Researcher: The surface this nanobody covers is mostly helical, and belongs to a GNAT family acetyltransferase from Gammaproteobacteria.

The target sequence is: MNISITSATLNDVIAITALTHELGYAANETKTQEWLTYILNSATHAVLIAVSGEALCGWIVVEKRISLEAGFKAEITGLVVSTQHRRAGVGNKLVQAAQVWATDLGLTRLAVHSNTTRDASHSFYQSLGFALKKTSHNYEKTI

The starting nanobody, numbered sequentially along its chain, is: EVQLVESGGGVVQPGGSLRLSCVASRIILSSNAMAWYRQTPGNQRDWLATIYTKGSTTYADSVKGRFTVSRDNAKNTVYLQMNSLRPEDTALYYCRDVYSRYWGQGTLVTVSS

The predicted pose of the binder on its target:
């Protein structure tokens, strides 16, 4: 199976929305279009899609981040792969493409946060050479 | 190669109704979300409606309340019921697996008095 990775375009909104929705996330076409438009116009983000033959089967979002104490890094903020293609290496190819994007920006670190309740995600990232650095809590306040 | 065939188009008066059909060979339509689009000459294809594998539906604002997408898994068919048709609904109509980049020939709907 030949899998290619390309940048998303606004022509991908419906497919991205559907893949995200079918995997149980709260997604709708209007919001996806709004958010994708922002990301496509951002110099510090990339959204990449995986295509198998002529069918979209996954997407990844990666962001250039800066912290005052630790400097620049790339961070994967979303990774979604079709359940029909999970064993075909789609996630691996998406992460590799995100790494290339980061390297082209001169970045030397690629990070991701993985939900502690998803053992398969931990194994996946470790198989790609990610090392577990820490476990942390996420706090949110409505404002 | 995936082949989707749209049918059911025709000429109808304003306020009328049509039901479009989308039938597939060589794939099972219930396995993926399916969507309807339309296109007028010189313009990009506009998304109209999506039906997800579990049966939930979403609609573009321009057709919400007038169009209904549905699926008959036994017939491997997706439908678009179009009511209260207006002249601006005149277009070539397409159905597609939302993940595919392949387009069929479409079915023409003309709304005119």

How do they meet?

Modeller: All structures and binding outcomes here come from computer prediction, with nothing measured at the bench. The binder's framework residues Tyr37 and Trp47 lie against target Ile14. In CDR2, Tyr52 and Thr58 hydrogen-bond to target Glu29, and Thr53 to target Glu22. In CDR3, Val98 and Tyr99 cover a nonpolar helical patch, while Arg101 reaches target Val51 and Glu54. Each variant is compared with the template, the best design so far.

Researcher: What does Ser31Val + Tyr52Trp + Tyr99Val + Tyr102Trp do?

Modeller: Predicted binding is far weaker, and the nanobody cannot be placed reliably. Binder Tyr52 normally spans target Ala18, His21 and Glu22, and Tyr99 covers target Ala15, Ala18 and Leu19. Tryptophan may crowd the first site and valine underfill the second. Positions 31 and 102 have little or no contact, but the mutations cannot be judged separately.

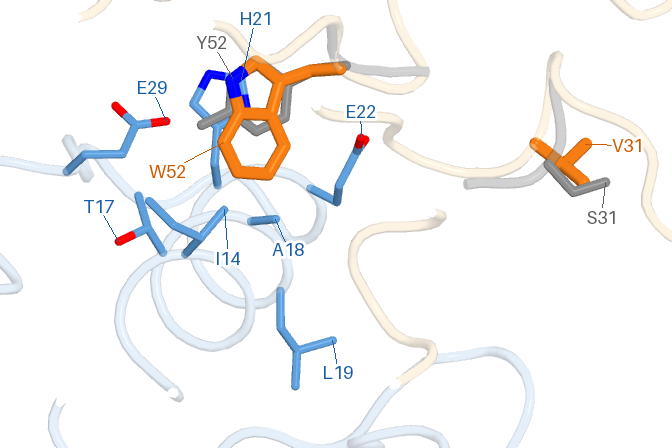
Tyr52Trp and Ser31Val laid onto the earlier design's pose near target Ala18, His21, Glu22 and Glu29, with old side chains gray, new ones orange and target residues blue. Here and below, any dashes link polar atoms that lie close in one sampled model; the discussion ignores those that don't recur across predictions.

Researcher: And Leu29Val + Thr58Ser?

Modeller: This variant is more likely to bind, by the model, and becomes the template. Serine keeps the hydroxyl that bonds to target Glu29, while binder position 29, in CDR1, stays off the interface. Binder Val98 gains contact with target Ala15, perhaps through a small shift in seating. Either mutation could be responsible.

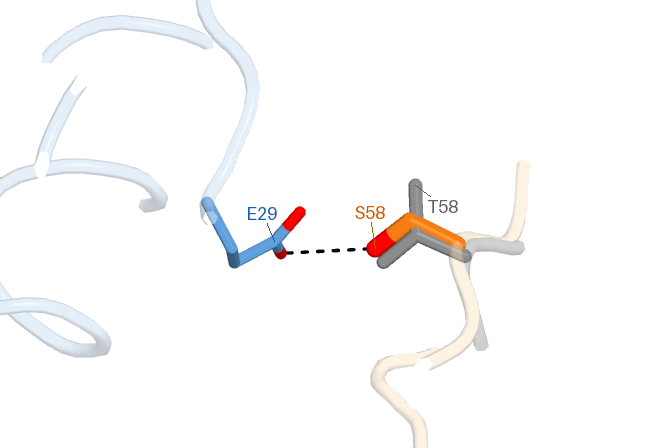
Thr58Ser beside target Glu29.

Researcher: What about Tyr52Asn + Val98Thr?

Modeller: The model finds it much less likely to bind and offers no dependable complex. Asparagine lacks the ring and reach that let binder Tyr52 cover the helix and bond to target Glu29. Threonine puts a hydroxyl where Val98 meets the nonpolar target residues Ile14, Ala15 and Ala18. Both are plausible costs.

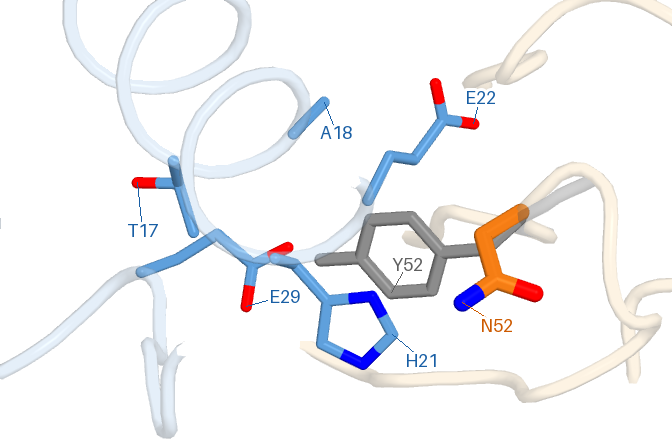
Tyr52Asn laid onto the earlier design's pose, near target Ala18, His21, Glu22 and Glu29.

Researcher: How does Ser56Arg, in CDR2, fare?

Modeller: Its predicted binding is weaker. Serine only grazes target His21, whereas arginine rests against it and hydrogen-bonds to both it and the backbone of target Ala27. Binder Arg101 also picks up target Val51. However, binder Thr53 loses its hold on target Glu22, suggesting that the long side chain displaces the loop.

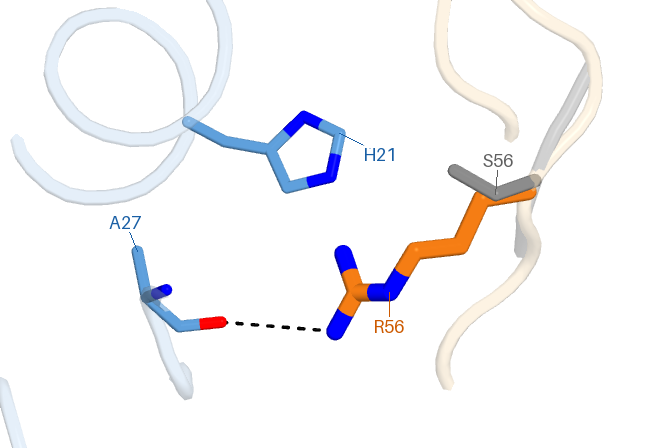
Ser56Arg with target His21 and Ala27.

Researcher: What happens with Ile28Asp + Met34Gly + Ser58Lys + Val98Ala?

Modeller: Predicted binding weakens sharply, leaving no trustworthy arrangement. Lysine removes the short hydroxyl side chain that bonds to target Glu29, and alanine offers less surface to the patch around target Ile14. The CDR1 positions do not contact the target, though Met34 usually points into a nanobody's core, so glycine might loosen the fold.

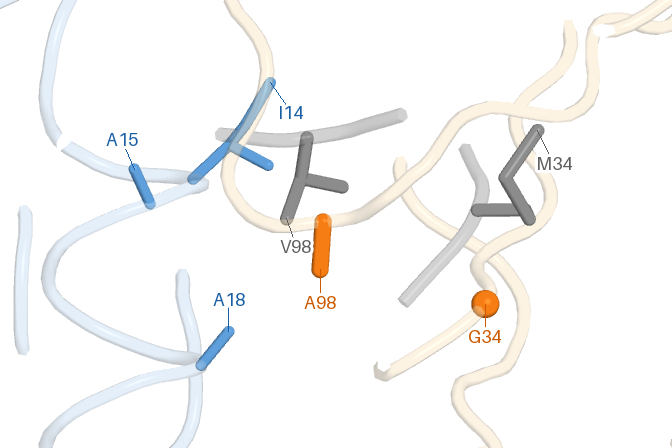
Val98Ala and Met34Gly, with target Ile14, Ala15 and Ala18.

Researcher: And Ser100Arg, in CDR3?

Modeller: Predicted binding is stronger, so the template takes this mutation. Serine only brushes target Glu54 and Ala55, while arginine lies against Ala55. Neighboring binder Arg101 loses its backbone hydrogen bond to Glu54. The added surface, or positive charge near that glutamate, may outweigh the loss, although Arg100 shows no salt bridge.

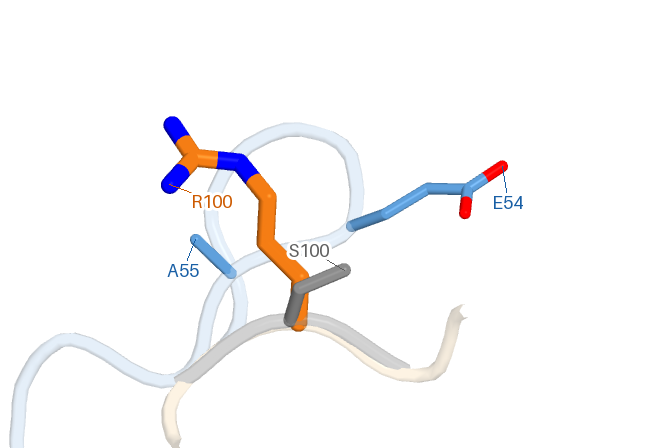
Ser100Arg beside target Glu54 and Ala55.

Researcher: What comes of Ala33Tyr + Thr53Val?

Modeller: That pair is far less likely to bind, by the model, which cannot settle on a placement. Binder Ala33, in CDR1, sits just within reach of target Ala18, where a ring may not fit. Valine also removes the hydroxyl that can bond to target Glu22, but Thr53 has no consistent contact in this template, so that explanation is uncertain.

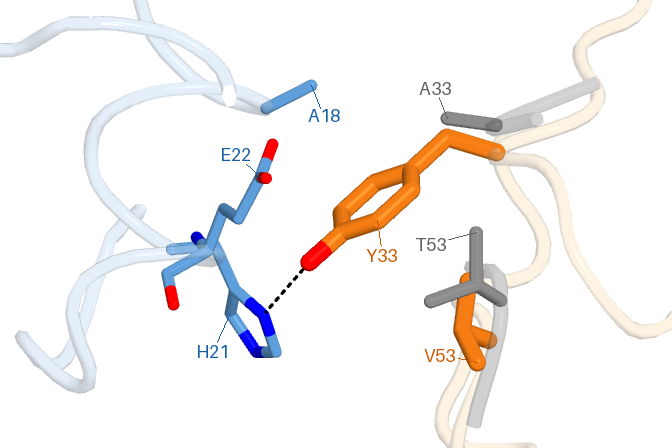
Ala33Tyr and Thr53Val near target Ala18, His21 and Glu22.

Researcher: How about Asn32Ala + Ala33Val + Thr50Ile + Tyr99Leu?

Modeller: The prediction is for stronger binding, and all four enter the template. Binder Val33 now reaches target Glu22. Leu99 gives up tyrosine's hydrogen bonds to the helix backbone, yet still covers target Ala15, Ala18 and Leu19 and keeps the backbone bond to target Leu56. Ile50, in CDR2, skims target Ala18 as well as Ile14 and Glu29. Position 32 stays clear of the target, and Arg100 loses its packing against target Ala55. A snugger nonpolar fit seems likely, though no single mutation can be credited.

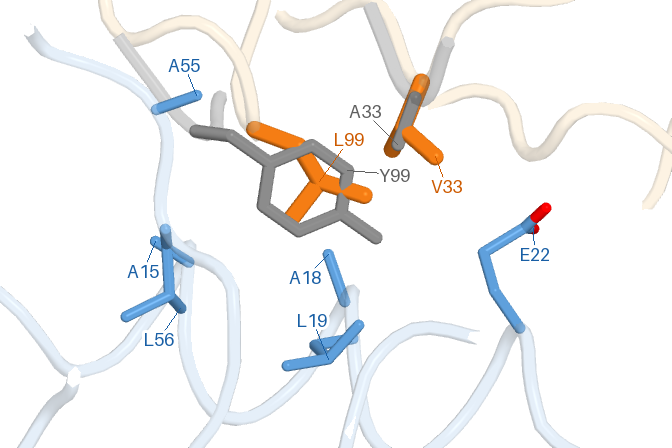
Tyr99Leu and Ala33Val with target Ala15, Ala18, Leu19, Glu22 and Leu56.

Researcher: What does Ser56Asp do?

Modeller: Predicted binding is essentially unchanged, and the template stays. Aspartate turns serine's faint contact with target His21 into a hydrogen bond. That bond may merely repay the cost of drawing a charged group away from water.

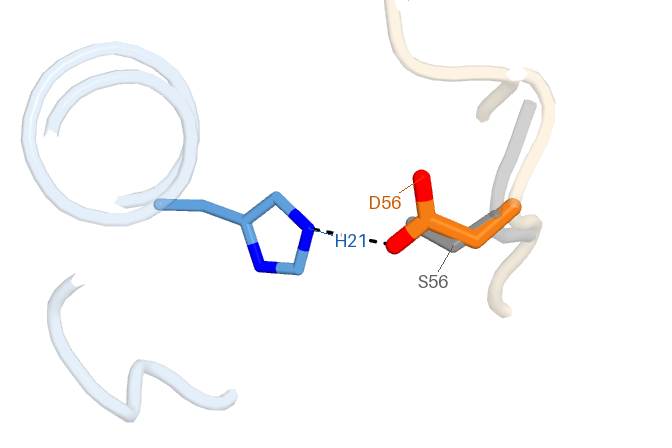
Ser56Asp beside target His21.

Researcher: And Ile28Thr + Ser56Asp?

Modeller: It is about as likely to bind as the template, by the model. Binder Asp56 again bonds to target His21, and position 28 is away from the interface with either side chain.

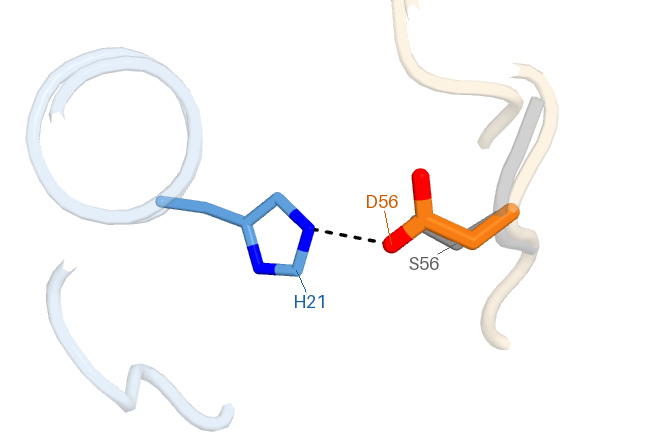
Ser56Asp and target His21 in the double mutant.

Researcher: What about Ile28Thr alone?

Modeller: Predicted binding holds level, so it is not kept. Neither isoleucine nor threonine engages the target from this CDR1 position, which probably explains why the added polarity matters so little.

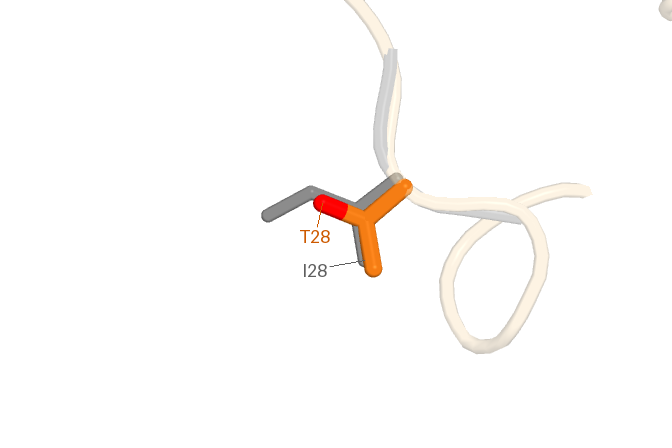
Ile28Thr, with no target residue close enough to draw.

Researcher: How does Tyr52Phe + Thr53Gly + Ser58Ala + Arg100Phe turn out?

Modeller: Much weaker binding is predicted, with no credible docking. In this template, binder Tyr52 and Ser58 bond to target Glu29, and Thr53 again bonds to target Glu22. The CDR2 mutations strip away the hydroxyls serving both glutamates, which is the likeliest cause. Arg100 has only marginal contact, but its replacement could contribute.

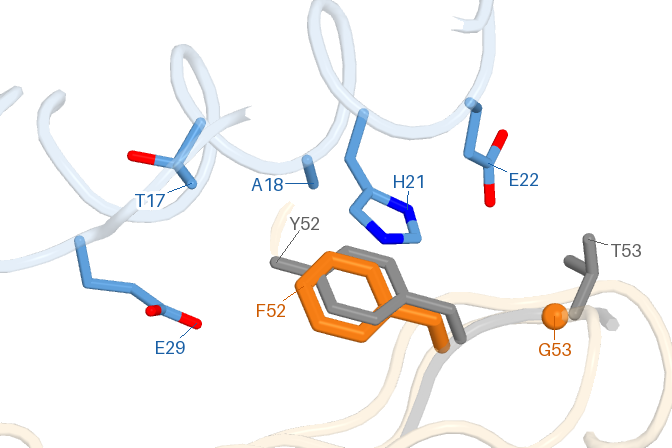
Tyr52Phe and Thr53Gly near target Ala18, His21, Glu22 and Glu29.

Researcher: And Ser56Asp + Val98Ala + Leu99Trp + Arg101Tyr?

Modeller: By the model, this one is less likely to bind. Binder Ala98 only grazes target Ile14 and Ala15, which valine covers, and Trp99 trades target Ala15 for Glu22. In the template, Arg101 forms a salt bridge with target Asp12. Tyrosine replaces that with a hydrogen bond, also meeting target Leu56 and bonding to the Glu54 backbone. Binder Arg100 regains target Ala55, and Asp56 bonds to target His21. Since Ser56Asp alone is neutral, the thinner nonpolar cover or the lost charge pair probably outweighs these gains.

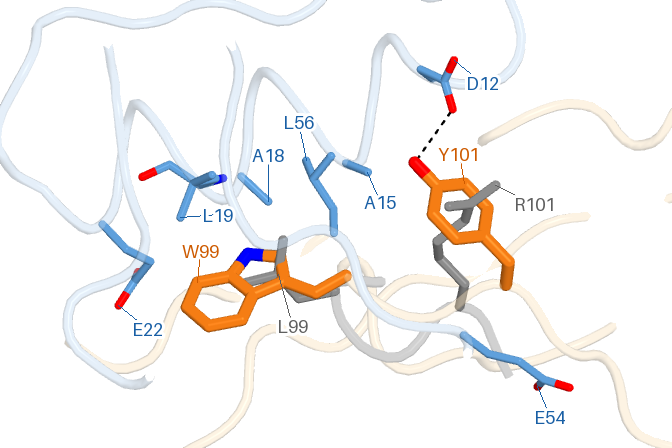
Leu99Trp and Arg101Tyr with target Asp12, Ala18, Leu19, Glu22, Glu54 and Leu56.

Researcher: What is the effect of Ile50Phe?

Modeller: Predicted binding falls steeply, and no convincing complex emerges. Binder Ile50 only lightly touches target Ile14, Ala18 and Glu29, but light contact need not mean spare room. Threonine and isoleucine both fit here, so the rigid ring probably clashes with the helix or with neighboring binder side chains.

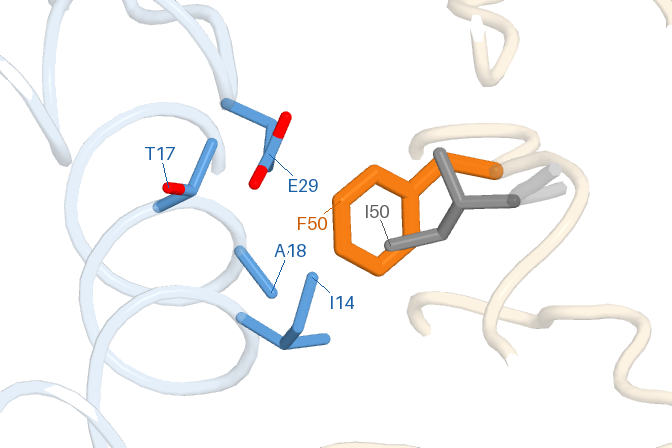
Ile50Phe near target Ile14, Thr17, Ala18 and Glu29.

Researcher: And Ser58Gln?

Modeller: It comes out weaker in predicted binding. The longer glutamine leaves target Glu29, bonding instead to the backbone of target Ala27 and resting against Asn28. Binder Tyr52 loses its bond to Glu29 too, so a short hydroxyl side chain at 58 seems to support the whole arrangement.

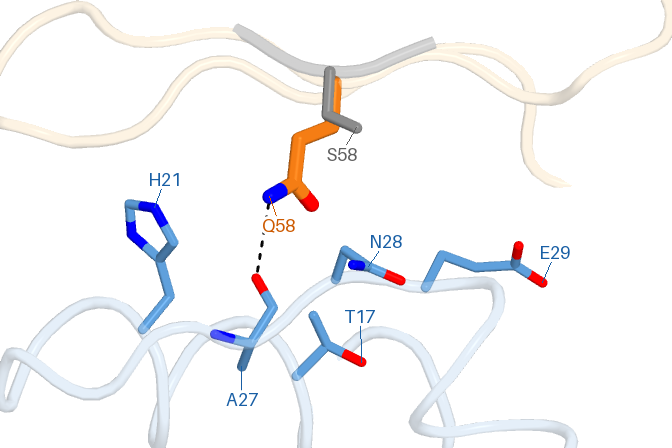
Ser58Gln with target Ala27, Asn28 and Glu29.

Researcher: Which design is best overall?

Modeller: The one carrying Leu29Val + Asn32Ala + Ala33Val + Thr50Ile + Thr58Ser + Tyr99Leu + Ser100Arg. Its predicted binding is far stronger than the starting nanobody's, and its interface is modelled with confidence.

Its sequence is: EVQLVESGGGVVQPGGSLRLSCVASRIIVSSAVMAWYRQTPGNQRDWLAIIYTKGSTSYADSVKGRFTVSRDNAKNTVYLQMNSLRPEDTALYYCRDVLRRYWGQGTLVTVSS

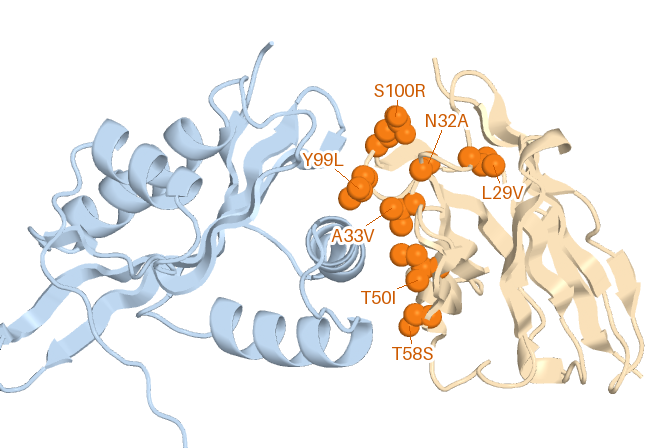
The whole final complex, with the target pale blue, the binder pale orange and side chains that differ from the start as orange spheres.

Researcher: What does this target want from a binder?

Modeller: The predictions favor nonpolar cover for target Ile14, Ala15, Ala18 and Leu19, supplied by binder Trp47, Val98 and Leu99, with a backbone bond from Leu99 to target Leu56. They favor hydroxyls facing the target's glutamates: Tyr52 and the short Ser58 for Glu29, and Thr53 for Glu22, which Val33 also touches. Binder Arg101 pairs its charge with target Asp12, and arginine is preferred to serine at 100.

They argue against a ring at binder position 50 and long side chains at 56 or 58. Less certainly, because those mutations come in groups, they disfavor bulk at 33, a smaller or polar residue at 98, and loss of the CDR2 hydroxyls. New hydrogen bonds near target His21 and Ala27 bring no predicted gain, and predicted binding weakens when they come at the expense of contacts with Glu22 or Glu29.